The target is a HigA2-like helix-turn-helix domain-containing protein from Pseudomonadota. HigA proteins are typically the antitoxin half of toxin-antitoxin pairs. The binder is a nanobody, numbered sequentially along the chain shown. Everything said here about structure or binding is a model's prediction; none of it has been measured in an experiment.

Target sequence: MKNTKSVHITPVGGNVFLDLGFEPKEAALLKANSDRIISEKLAIKDSLMTELSVWIDTKKLKQAEAAEILGVTRPRVSDVINKKAFKFTIDALVDMLARTGKHVHLSVH

Starting binder sequence: QVQLQESGGGLVQPGGSLRLSCAASGSDFSNSPMGWYRQVPGKERELVATIFVFLGPEFADSARGRFTISRGNAKNTVYLQMNNLKPEDTAVYYCWSSRYRGTYIETWGQGTQVTVSS

Predicted starting complex, target first:
């Protein structure tokens, strides 16, 4: 029986669903789906951050100039360029893209 | 092996047109910016046009209004349509893309010569 009061950190490579008390077969399916979703989100973030970085380079903007246009701090621009994906939500990256003044298009396939 | 292969270069008179093609292979480029640079001998490569995934394309001032850029249906091919060509457009044109795989990876083609002269 799992206790929701426990301070428990799933080890790297572990399965949080097992720790929450799901049966092994079900826990494996839940973990596989969760891992897929996380991977897709990271891939989307990488693409958005690459796009912003290339846009900055294409417009020949210094990081300070890019920060002003994108409505963020200069260290925030540096985080984009260095692909610090964990520091951003997809929403934040889309907001930055929208501030470029160009139409933002997203398609799902 | 990841590579970009340009084609479509050649000799053209001023005012003429050329269409450059860039075929990507060995990796998925559909979710990465792609584009074109050009280089005159003795000078640094300069950006001509970029096609993005989420944003509309960007052009260098020298190309804006004369060039267009597009992706093929499979999104691993990029085209540069160059109209109203001028002698100063003479250069080697390189296809490029920027991808992230734990670090930024720029991929460059071998280049295709464009010569604009009467």
């Amino acid at each position: 029986m799992k206790n929701t009061k426990s301070v428990h950190i799933t080890p790297v490579g572990g399965n949080v669903f097992l720790d929450l008390g799901f049966e092994p077969k079900e826990a494996a399916l839940l973990k596989a789906n969760s891992d897929r979703i996380i991977s897709e989100k990271l891939a989307i973030k990488d693409s958005l951050m690459t796009e912003l970085s290339v846009w900055i380079d294409t417009k020949k903007l210094k990081q300070a100039e890019a920060a002003e246009i994108l409505g963020v701090t200069r260290p925030r621009v540096s985080d984009v360029i260095n692909k610090k994906a964990f520091k951003f939500t997809i929403d934040a990256l889309v907001d930055m893209l929208a501030r470029t003044g160009k139409h933002v298009h997203l398609s799902v396939h | 092996q990841v590579q970009l292969q340009e084609s479509g270069g050649g000799l053209v008179q001023p005012g003429g047109s050329l269409r450059l093609s860039c075929a990507a292979s060995g990796s998925d480029f559909s979710n990465s910016p792609m584009g074109w640079y050009r280089q005159v001998p003795g000078k640094e490569r300069e950006l001509v046009a970029t096609i993005f995934v989420f944003l509309g394309p960007e052009f260098a001032d020298s190309a804006r209004g004369r060039f267009t850029i597009s992706r093929g249906n499979a999104k691993n091919t990029v085209y540069l349509q160059m109209n109203n060509l001028k002698p100063e457009d003479t250069a080697v044109y390189y296809c490029w893309s920027s991808r992230y795989r734990g670090t930024y990876i720029e991929t460059w083609g071998q280049g295709t010569q464009v010569t604009v002269s009467s």

In the starting model, the nanobody's three CDR loops sit on target helices and the loops beside them. In CDR2, Phe52 lies against the target's Glu51, Val54 and Trp55, while Phe54 reaches Ser47, Leu48, Leu97 and Leu106. Binder Glu58 forms salt bridges with target Lys59 and Lys102. In CDR3, Trp96 meets Val54, and Tyr100 and Tyr104 both lie against Lys83. From CDR1, Pro33 touches Thr50 and Val54.

### Y104F

Tyr104, in CDR3, rests against target Thr50, Ser53 and Lys83, and its side chain hydrogen-bonds to the backbone of Val80. Does it need its hydroxyl? Apparently not: predicted binding is essentially unchanged, and the best design so far keeps Tyr104. The model gives no dependable placement for Phe104, but phenylalanine preserves the aromatic ring, which may be why the loss is harmless.

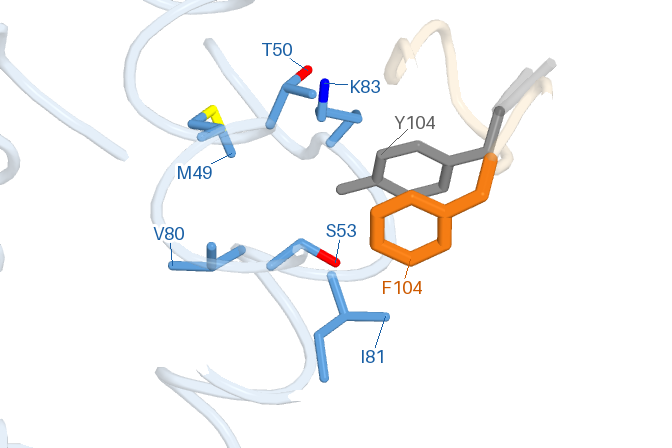
Y104F laid onto the earlier design's pose, with the old side chain gray, the new one orange and target residues blue, including Thr50, Ser53, Val80 and Lys83. Dashes in these pictures mark polar contacts in a single prediction; the description keeps to bonds found in a majority of the models.

### F54T and S98E

Phe54 touches target Ser47, Leu48, Glu51, Leu97 and Leu106, and its backbone hydrogen-bonds to Glu51 and His105. Ser98, in CDR3, only grazes Thr50 and Val54. What if the first becomes a small threonine and the second an acid? This candidate is predicted to bind worse, and neither substitution is kept. The new contacts can't be read reliably. Threonine is probably too small to replace the ring among those leucines, though the pair doesn't show how much Glu98 contributes.

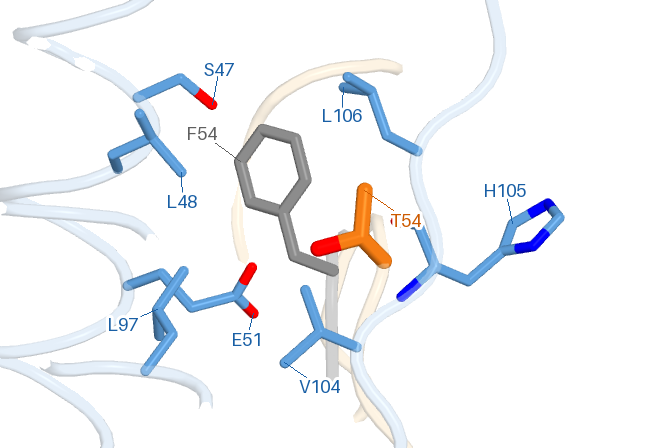
F54T laid onto the earlier design's pose, with target Ser47, Leu48, Glu51, Leu97, Val104, His105 and Leu106.

### F52G, F54L and Y100H

Can the binder give up three aromatic side chains at once? Phe52 covers target Glu51, Val54 and Trp55; Phe54 sits among the leucines; Tyr100 lies against Asp46 and Lys83. The candidate underperforms in silico, so all three residues stay. Its pose is too uncertain to name new contacts. Lost aromatic surface is a plausible cause, but the blame can't be divided among the three.

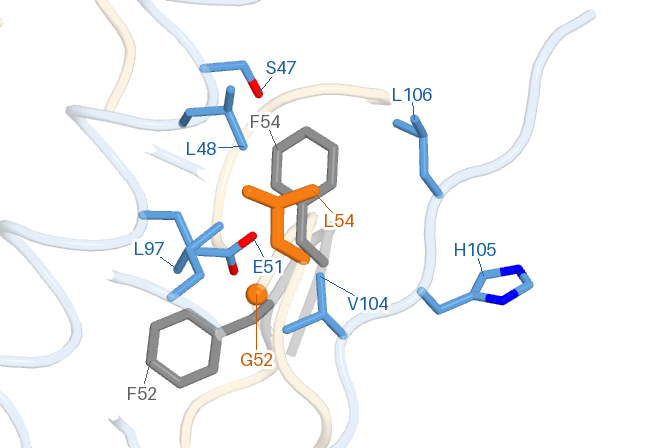
F54L and F52G laid onto the earlier design's pose, with target residues including Ser47, Leu48, Glu51, Leu97 and Leu106.

### F52Y and E58G

Here Phe52, resting on Glu51, Val54 and Trp55, gains a hydroxyl, while Glu58 loses its whole side chain. That glutamate touches target Thr58 and Lys102 and forms salt bridges with Lys59 and Lys102. Is the trade worthwhile? No, this is a poorer predicted binder, and the best design so far stands. No trustworthy new contacts emerge. Glycine has no charge to offer the two lysines, a likely handicap, but the effect of Tyr52 remains hidden.

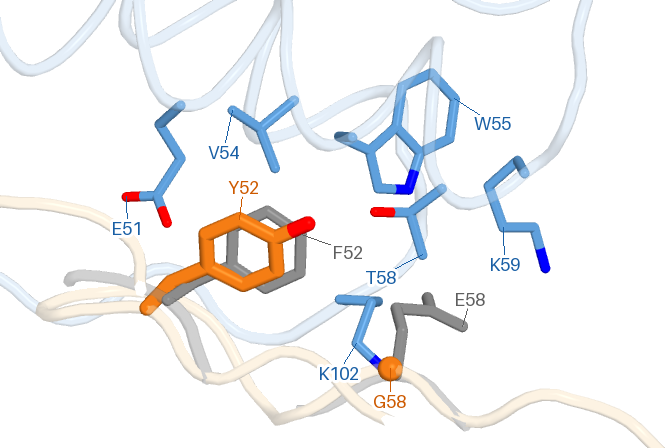
F52Y and E58G laid onto the earlier design's pose, with target Glu51, Val54, Trp55, Thr58, Lys59 and Lys102.

### E58D

Suppose Glu58 keeps its negative charge but becomes shorter. Would aspartate still serve Lys59 and Lys102? It would: predicted binding is improved, and Asp58 joins the best design so far. Both salt bridges remain, along with contact to Lys102, while the contact with Thr58 disappears. Retained charge fits the lysine pair, but the contacts don't explain why the shorter acid does better.

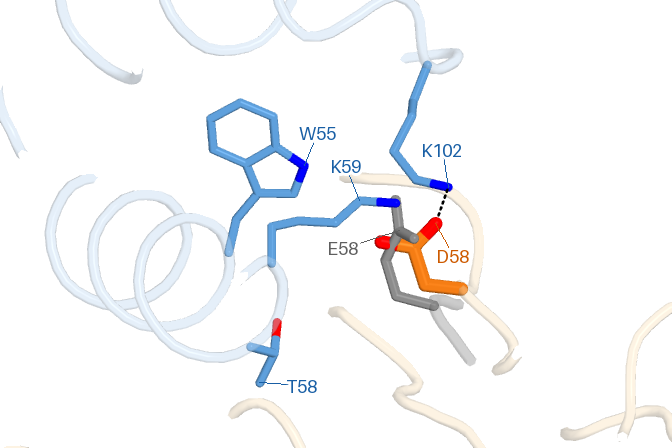
E58D beside target Trp55, Thr58, Lys59 and Lys102.

### F52G, R99N and Y100H

With Asp58 in place, how does the interface respond when Phe52 is stripped to glycine and two CDR3 residues change? Phe52 still covers Glu51, Val54 and Trp55, Tyr100 rests on Lys83, and Arg99 has no lasting contact with the target. Predicted binding is strongly reduced, and nothing is carried forward. The new arrangement is unresolved. Losing the ring at 52 may hurt, yet the three effects can't be separated.

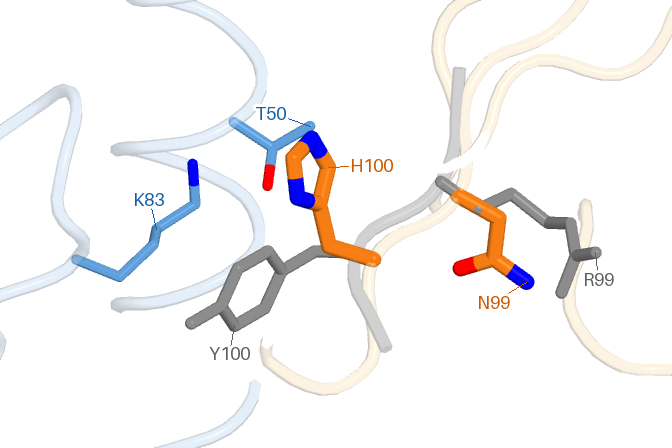
Y100H and R99N laid onto the earlier design's pose, with target Thr50 and Lys83.

### F52Y and F54L

Both CDR2 phenylalanines change here, one to a more polar ring, the other to a smaller aliphatic side chain. Phe52 faces Glu51, Val54 and Trp55; Phe54 faces Ser47, Leu48, Glu51, Leu97 and Leu106. Is enough hydrophobic surface left? The candidate is predicted to bind far worse, so both phenylalanines remain. Its contacts are too uncertain to interpret. Leucine's smaller, non-aromatic side chain may fill the site less well, but Tyr52 could also contribute.

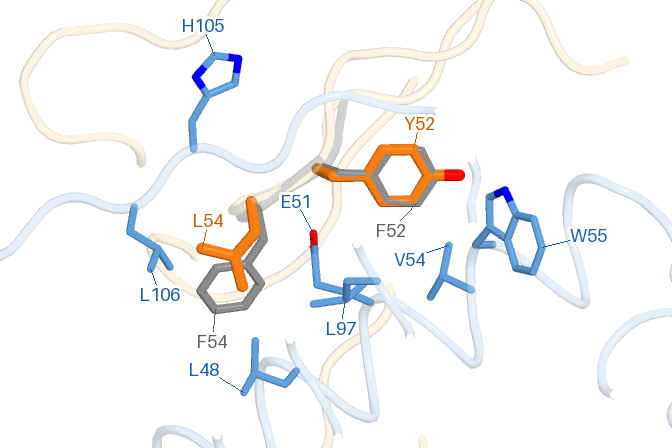
F54L and F52Y, with target Leu48, Glu51, Val54, Trp55, Leu97, His105 and Leu106.

### T103S

Thr103 sits in CDR3 without a lasting target contact. Does trimming it to serine matter? Predicted binding is about the same, and Thr103 stays. Serine also makes no lasting contact, so a harmless result is unsurprising for one small polar residue replacing another.

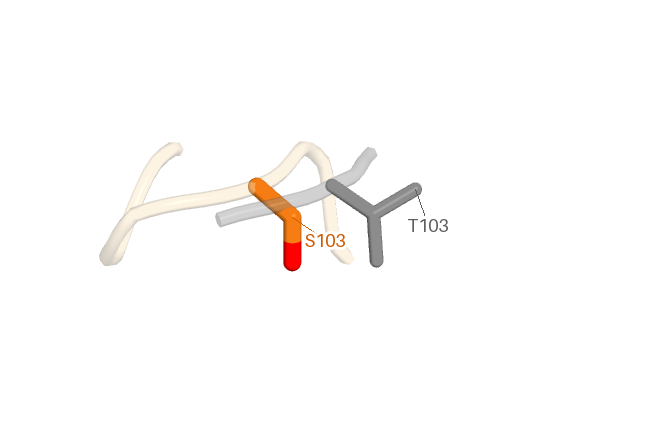
T103S, with no target residue close enough to be drawn.

### N31T and Y100W

Could a larger aromatic do more at position 100? Tyr100 rests on Lys83, and in the same candidate Asn31 of CDR1, which only brushes Ser47, becomes threonine. The pair is predicted to be harmless but no help, and the best design so far is unchanged. Trp100 reaches Asp46 as well as Lys83, and the backbone of Thr31 hydrogen-bonds to Ser47. Swapping one aromatic for another may simply preserve what Tyr100 already supplied.

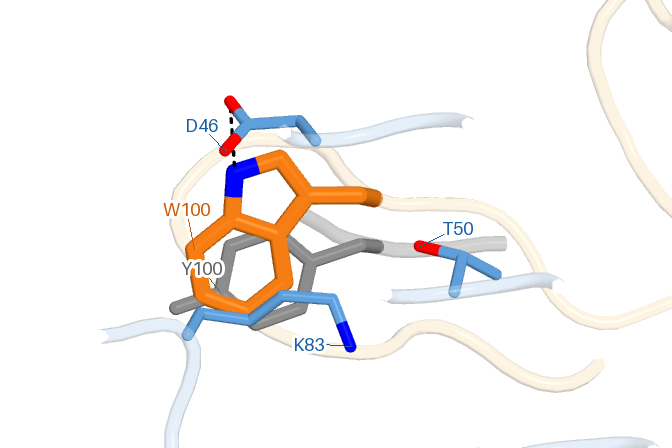
Y100W beside target Asp46, Thr50 and Lys83.

### F52Y and E106K

Phe52 again becomes tyrosine, leaving its place over Glu51, Val54 and Trp55. This time its partner is a charge reversal in CDR3 at Glu106, which has no lasting target contact. Does the new company matter? This candidate outperforms the best design so far, and both substitutions are kept. Tyr52 touches Glu51, Trp55 and Lys102 and hydrogen-bonds to Thr58, while Lys106 forms a salt bridge with Asp57. Opposite charges make Lys106 a sensible contributor, but the gain belongs to the pair.

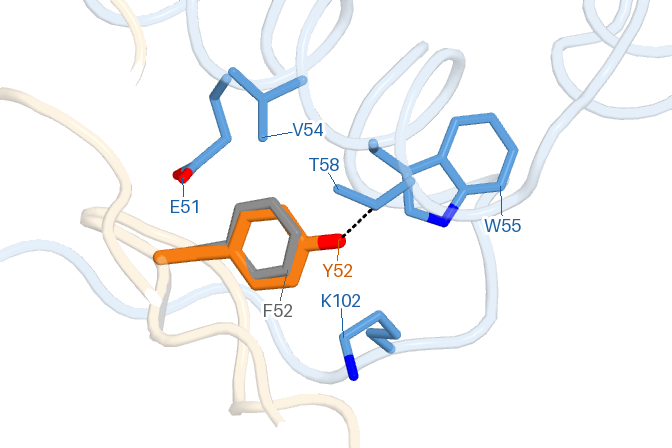
F52Y beside target Glu51, Val54, Trp55, Thr58 and Lys102.

### Y100R

Tyr100 now hydrogen-bonds through its side chain to the backbone of Asn82 and rests on Lys83. Would a long, positive arginine be tolerated so near a lysine? It is predicted to be helpful, and Arg100 is carried forward. Its backbone hydrogen-bonds to Thr50 and Lys83. Nearby, Tyr104 gains contact with Val54 but loses Thr50, Ile81 and a hydrogen bond to Ser53. With contacts both won and lost, the model doesn't make the reason clear.

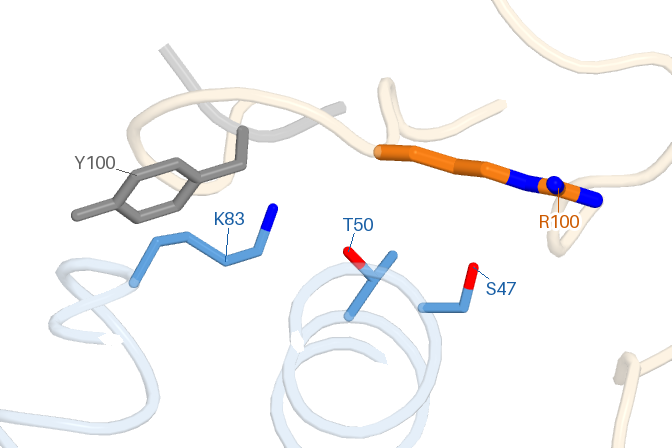
Y100R, with the old binder laid onto the new pose, beside target Ser47, Thr50 and Lys83.

### F54W and L55F

If the CDR2 tip likes hydrophobic bulk, would more be better? Phe54 keeps its leucine-lined site, while Leu55 touches Leu97, Lys102 and Val104 and hydrogen-bonds through its backbone to Glu51. Enlarging both leaves predicted binding unchanged, so neither is adopted. Trp54 preserves the old contacts and adds a hydrogen bond to Ser47; Phe55 additionally reaches Glu51, Trp55 and Thr100. The site seems to accept the larger rings without rewarding them.

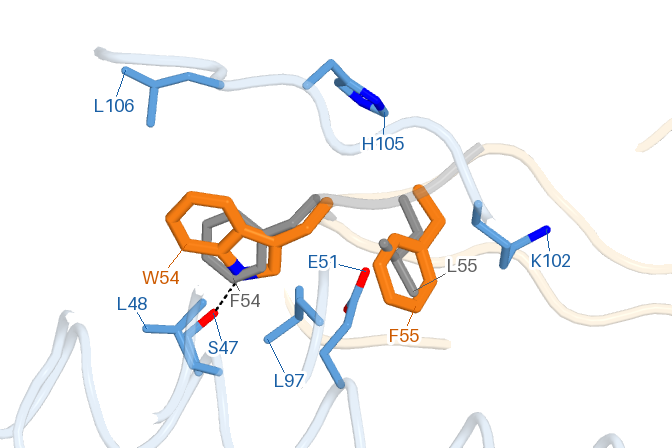
F54W and L55F, with target Ser47, Leu48, Glu51, Leu97, Lys102, His105 and Leu106.

### R99N and R101G

Arg99 lightly touches Thr50 and Lys83; Arg101 lightly touches Asp46 and Lys83. Does CDR3 need these two positive side chains? The candidate without them is a better predicted binder, and both substitutions stay. The backbones of Asn99 and Gly101 hydrogen-bond to Lys83 and Asp46, respectively, and Thr103 now contacts Asn82. Arg100 loses its backbone bonds to Thr50 and Lys83. Less positive charge near Lys83 may help, though the two changes are not separated.

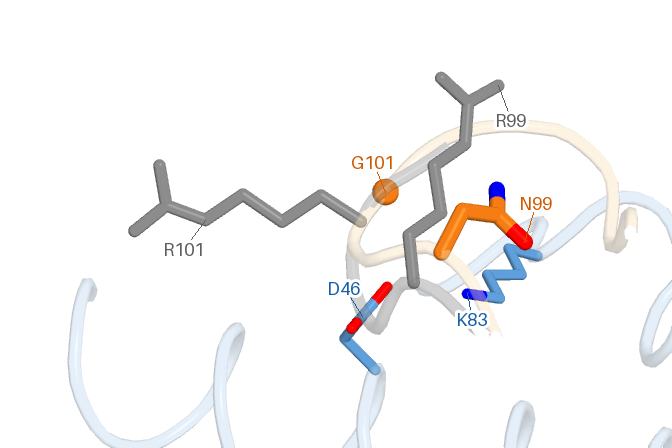
R99N and R101G beside target Asp46 and Lys83.

### L55M, S98A and I105S

Leu55 touches Glu51, Leu97, Lys102 and Val104, Ser98 only skims Thr50 and Val54, and Ile105 has no lasting target contact. Can methionine, alanine and serine improve on them? Together they do: predicted binding is improved, and all three are kept. Met55 retains its backbone bond to Glu51 and reaches Trp55 and Thr100, while giving up Val104. Ala98 still only skims the target, and Ser105 stays clear of it. Methionine's long, nonpolar side chain may suit this surface, but the trio shares the credit.

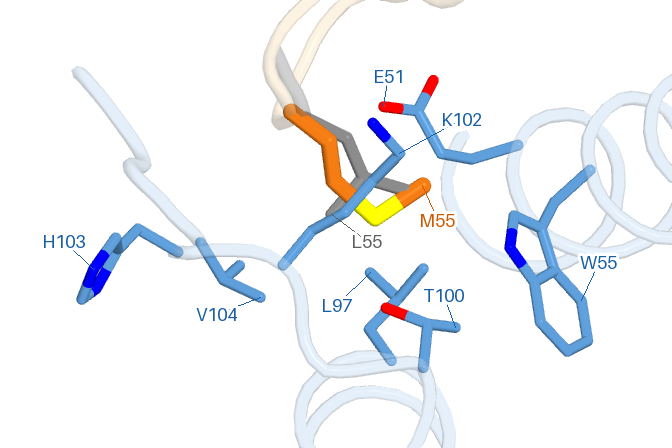
L55M, with target residues including Glu51, Trp55, Leu97, Thr100 and Lys102.

### Y52I and G101K

Tyr52 now lies against Glu51, Val54 and Trp55, and the backbone of Gly101 hydrogen-bonds to Asp46. Could an aliphatic residue at 52 work if a lysine at 101 offers Asp46 a charge? Predicted binding falls sharply, and both substitutions are dropped. Lys101 does form the salt bridge, but Ile52 keeps only Glu51, and Met55 loses Trp55 and Thr100. Losing the aromatic ring is a plausible cause, although Lys101 may share the blame.

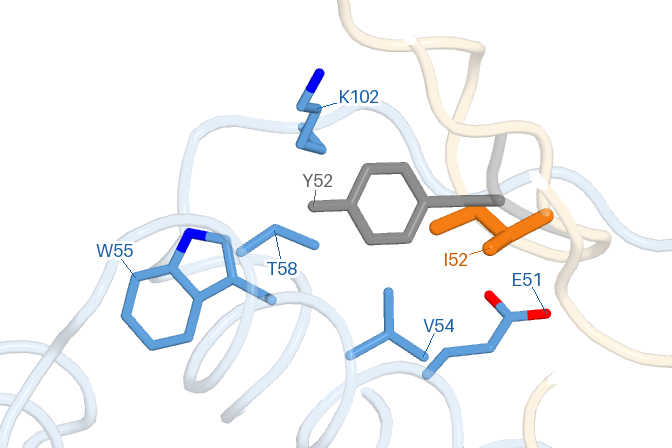
Y52I beside target Glu51, Val54, Trp55, Thr58 and Lys102.

### M55Q and G102Y

Does position 55 need to be nonpolar, or will a polar side chain of similar length do? Met55 touches Glu51, Trp55, Leu97, Thr100 and Lys102; Gly102 skims Asn82 and Lys83. The candidate is predicted to bind worse, so Met55 and Gly102 remain. Gln55 gains a hydrogen bond to Thr100 but loses contact with Glu51 and Trp55, while Tyr102 makes only slight contacts. Glutamine's polarity may suit Trp55 poorly, though Tyr102 is not ruled out.

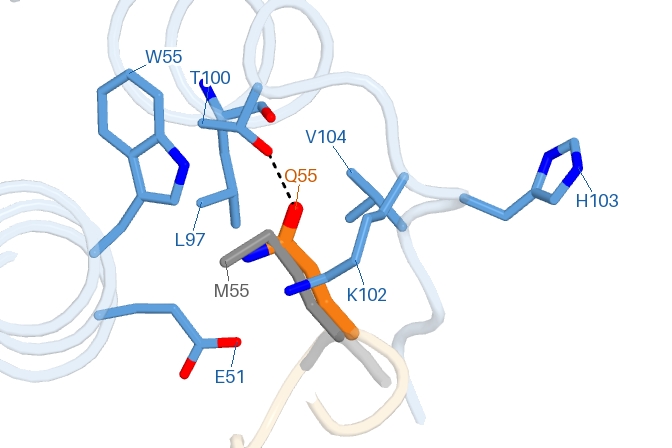
M55Q, with target residues including Glu51, Trp55, Leu97, Thr100 and Lys102.

### The final design and its lessons

The overall best is the design that took on L55M, S98A and I105S. It also carries F52Y, E58D, R99N, Y100R, R101G and E106K, and its predicted binding is far better than the starting design's.

Final binder sequence: QVQLQESGGGLVQPGGSLRLSCAASGSDFSNSPMGWYRQVPGKERELVATIYVFMGPDFADSARGRFTISRGNAKNTVYLQMNNLKPEDTAVYYCWSANRGGTYSKTWGQGTQVTVSS

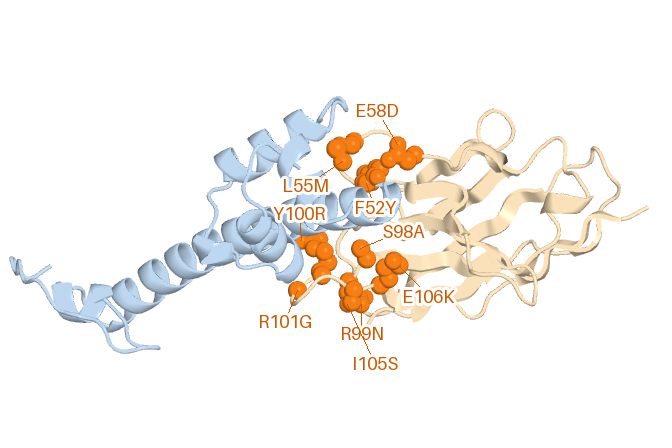
The whole final complex, with the target pale blue, the binder pale orange and the side chains that differ from the start shown as orange spheres.

The predictions favor a binder whose CDR2 supplies a hydrophobic, largely aromatic surface. Position 54 calls for a large aromatic among Ser47, Leu48 and Leu106: tryptophan is tolerated, while threonine and leucine appear only in losing combinations. At 52, an aromatic ring over Val54 and Trp55 looks safest. Tyrosine's record is mixed and depends on its partners; glycine and isoleucine appear only in candidates that fare worse. Position 55 seems to want a nonpolar side chain, with methionine in a winning trio and glutamine in a losing pair.

Charge should match the target's. An acid at 58 suits Lys59 and Lys102, and aspartate is the clearest choice because it was tested alone. Lysine at 106 can pair with Asp57, though its benefit was never isolated. Arginine at 100 helps on its own, and in the final model it forms a salt bridge with Asp46. Extra positive charge at 99 and 101 seems unnecessary, and a salt bridge from 101 did not rescue the candidate that had one.

At 104, an aromatic ring appears sufficient, as removing the hydroxyl made little difference when tested in the starting design. The main things to avoid are shrinking the CDR2 aromatics, removing the acid at 58, and assuming that an added contact must mean better predicted binding.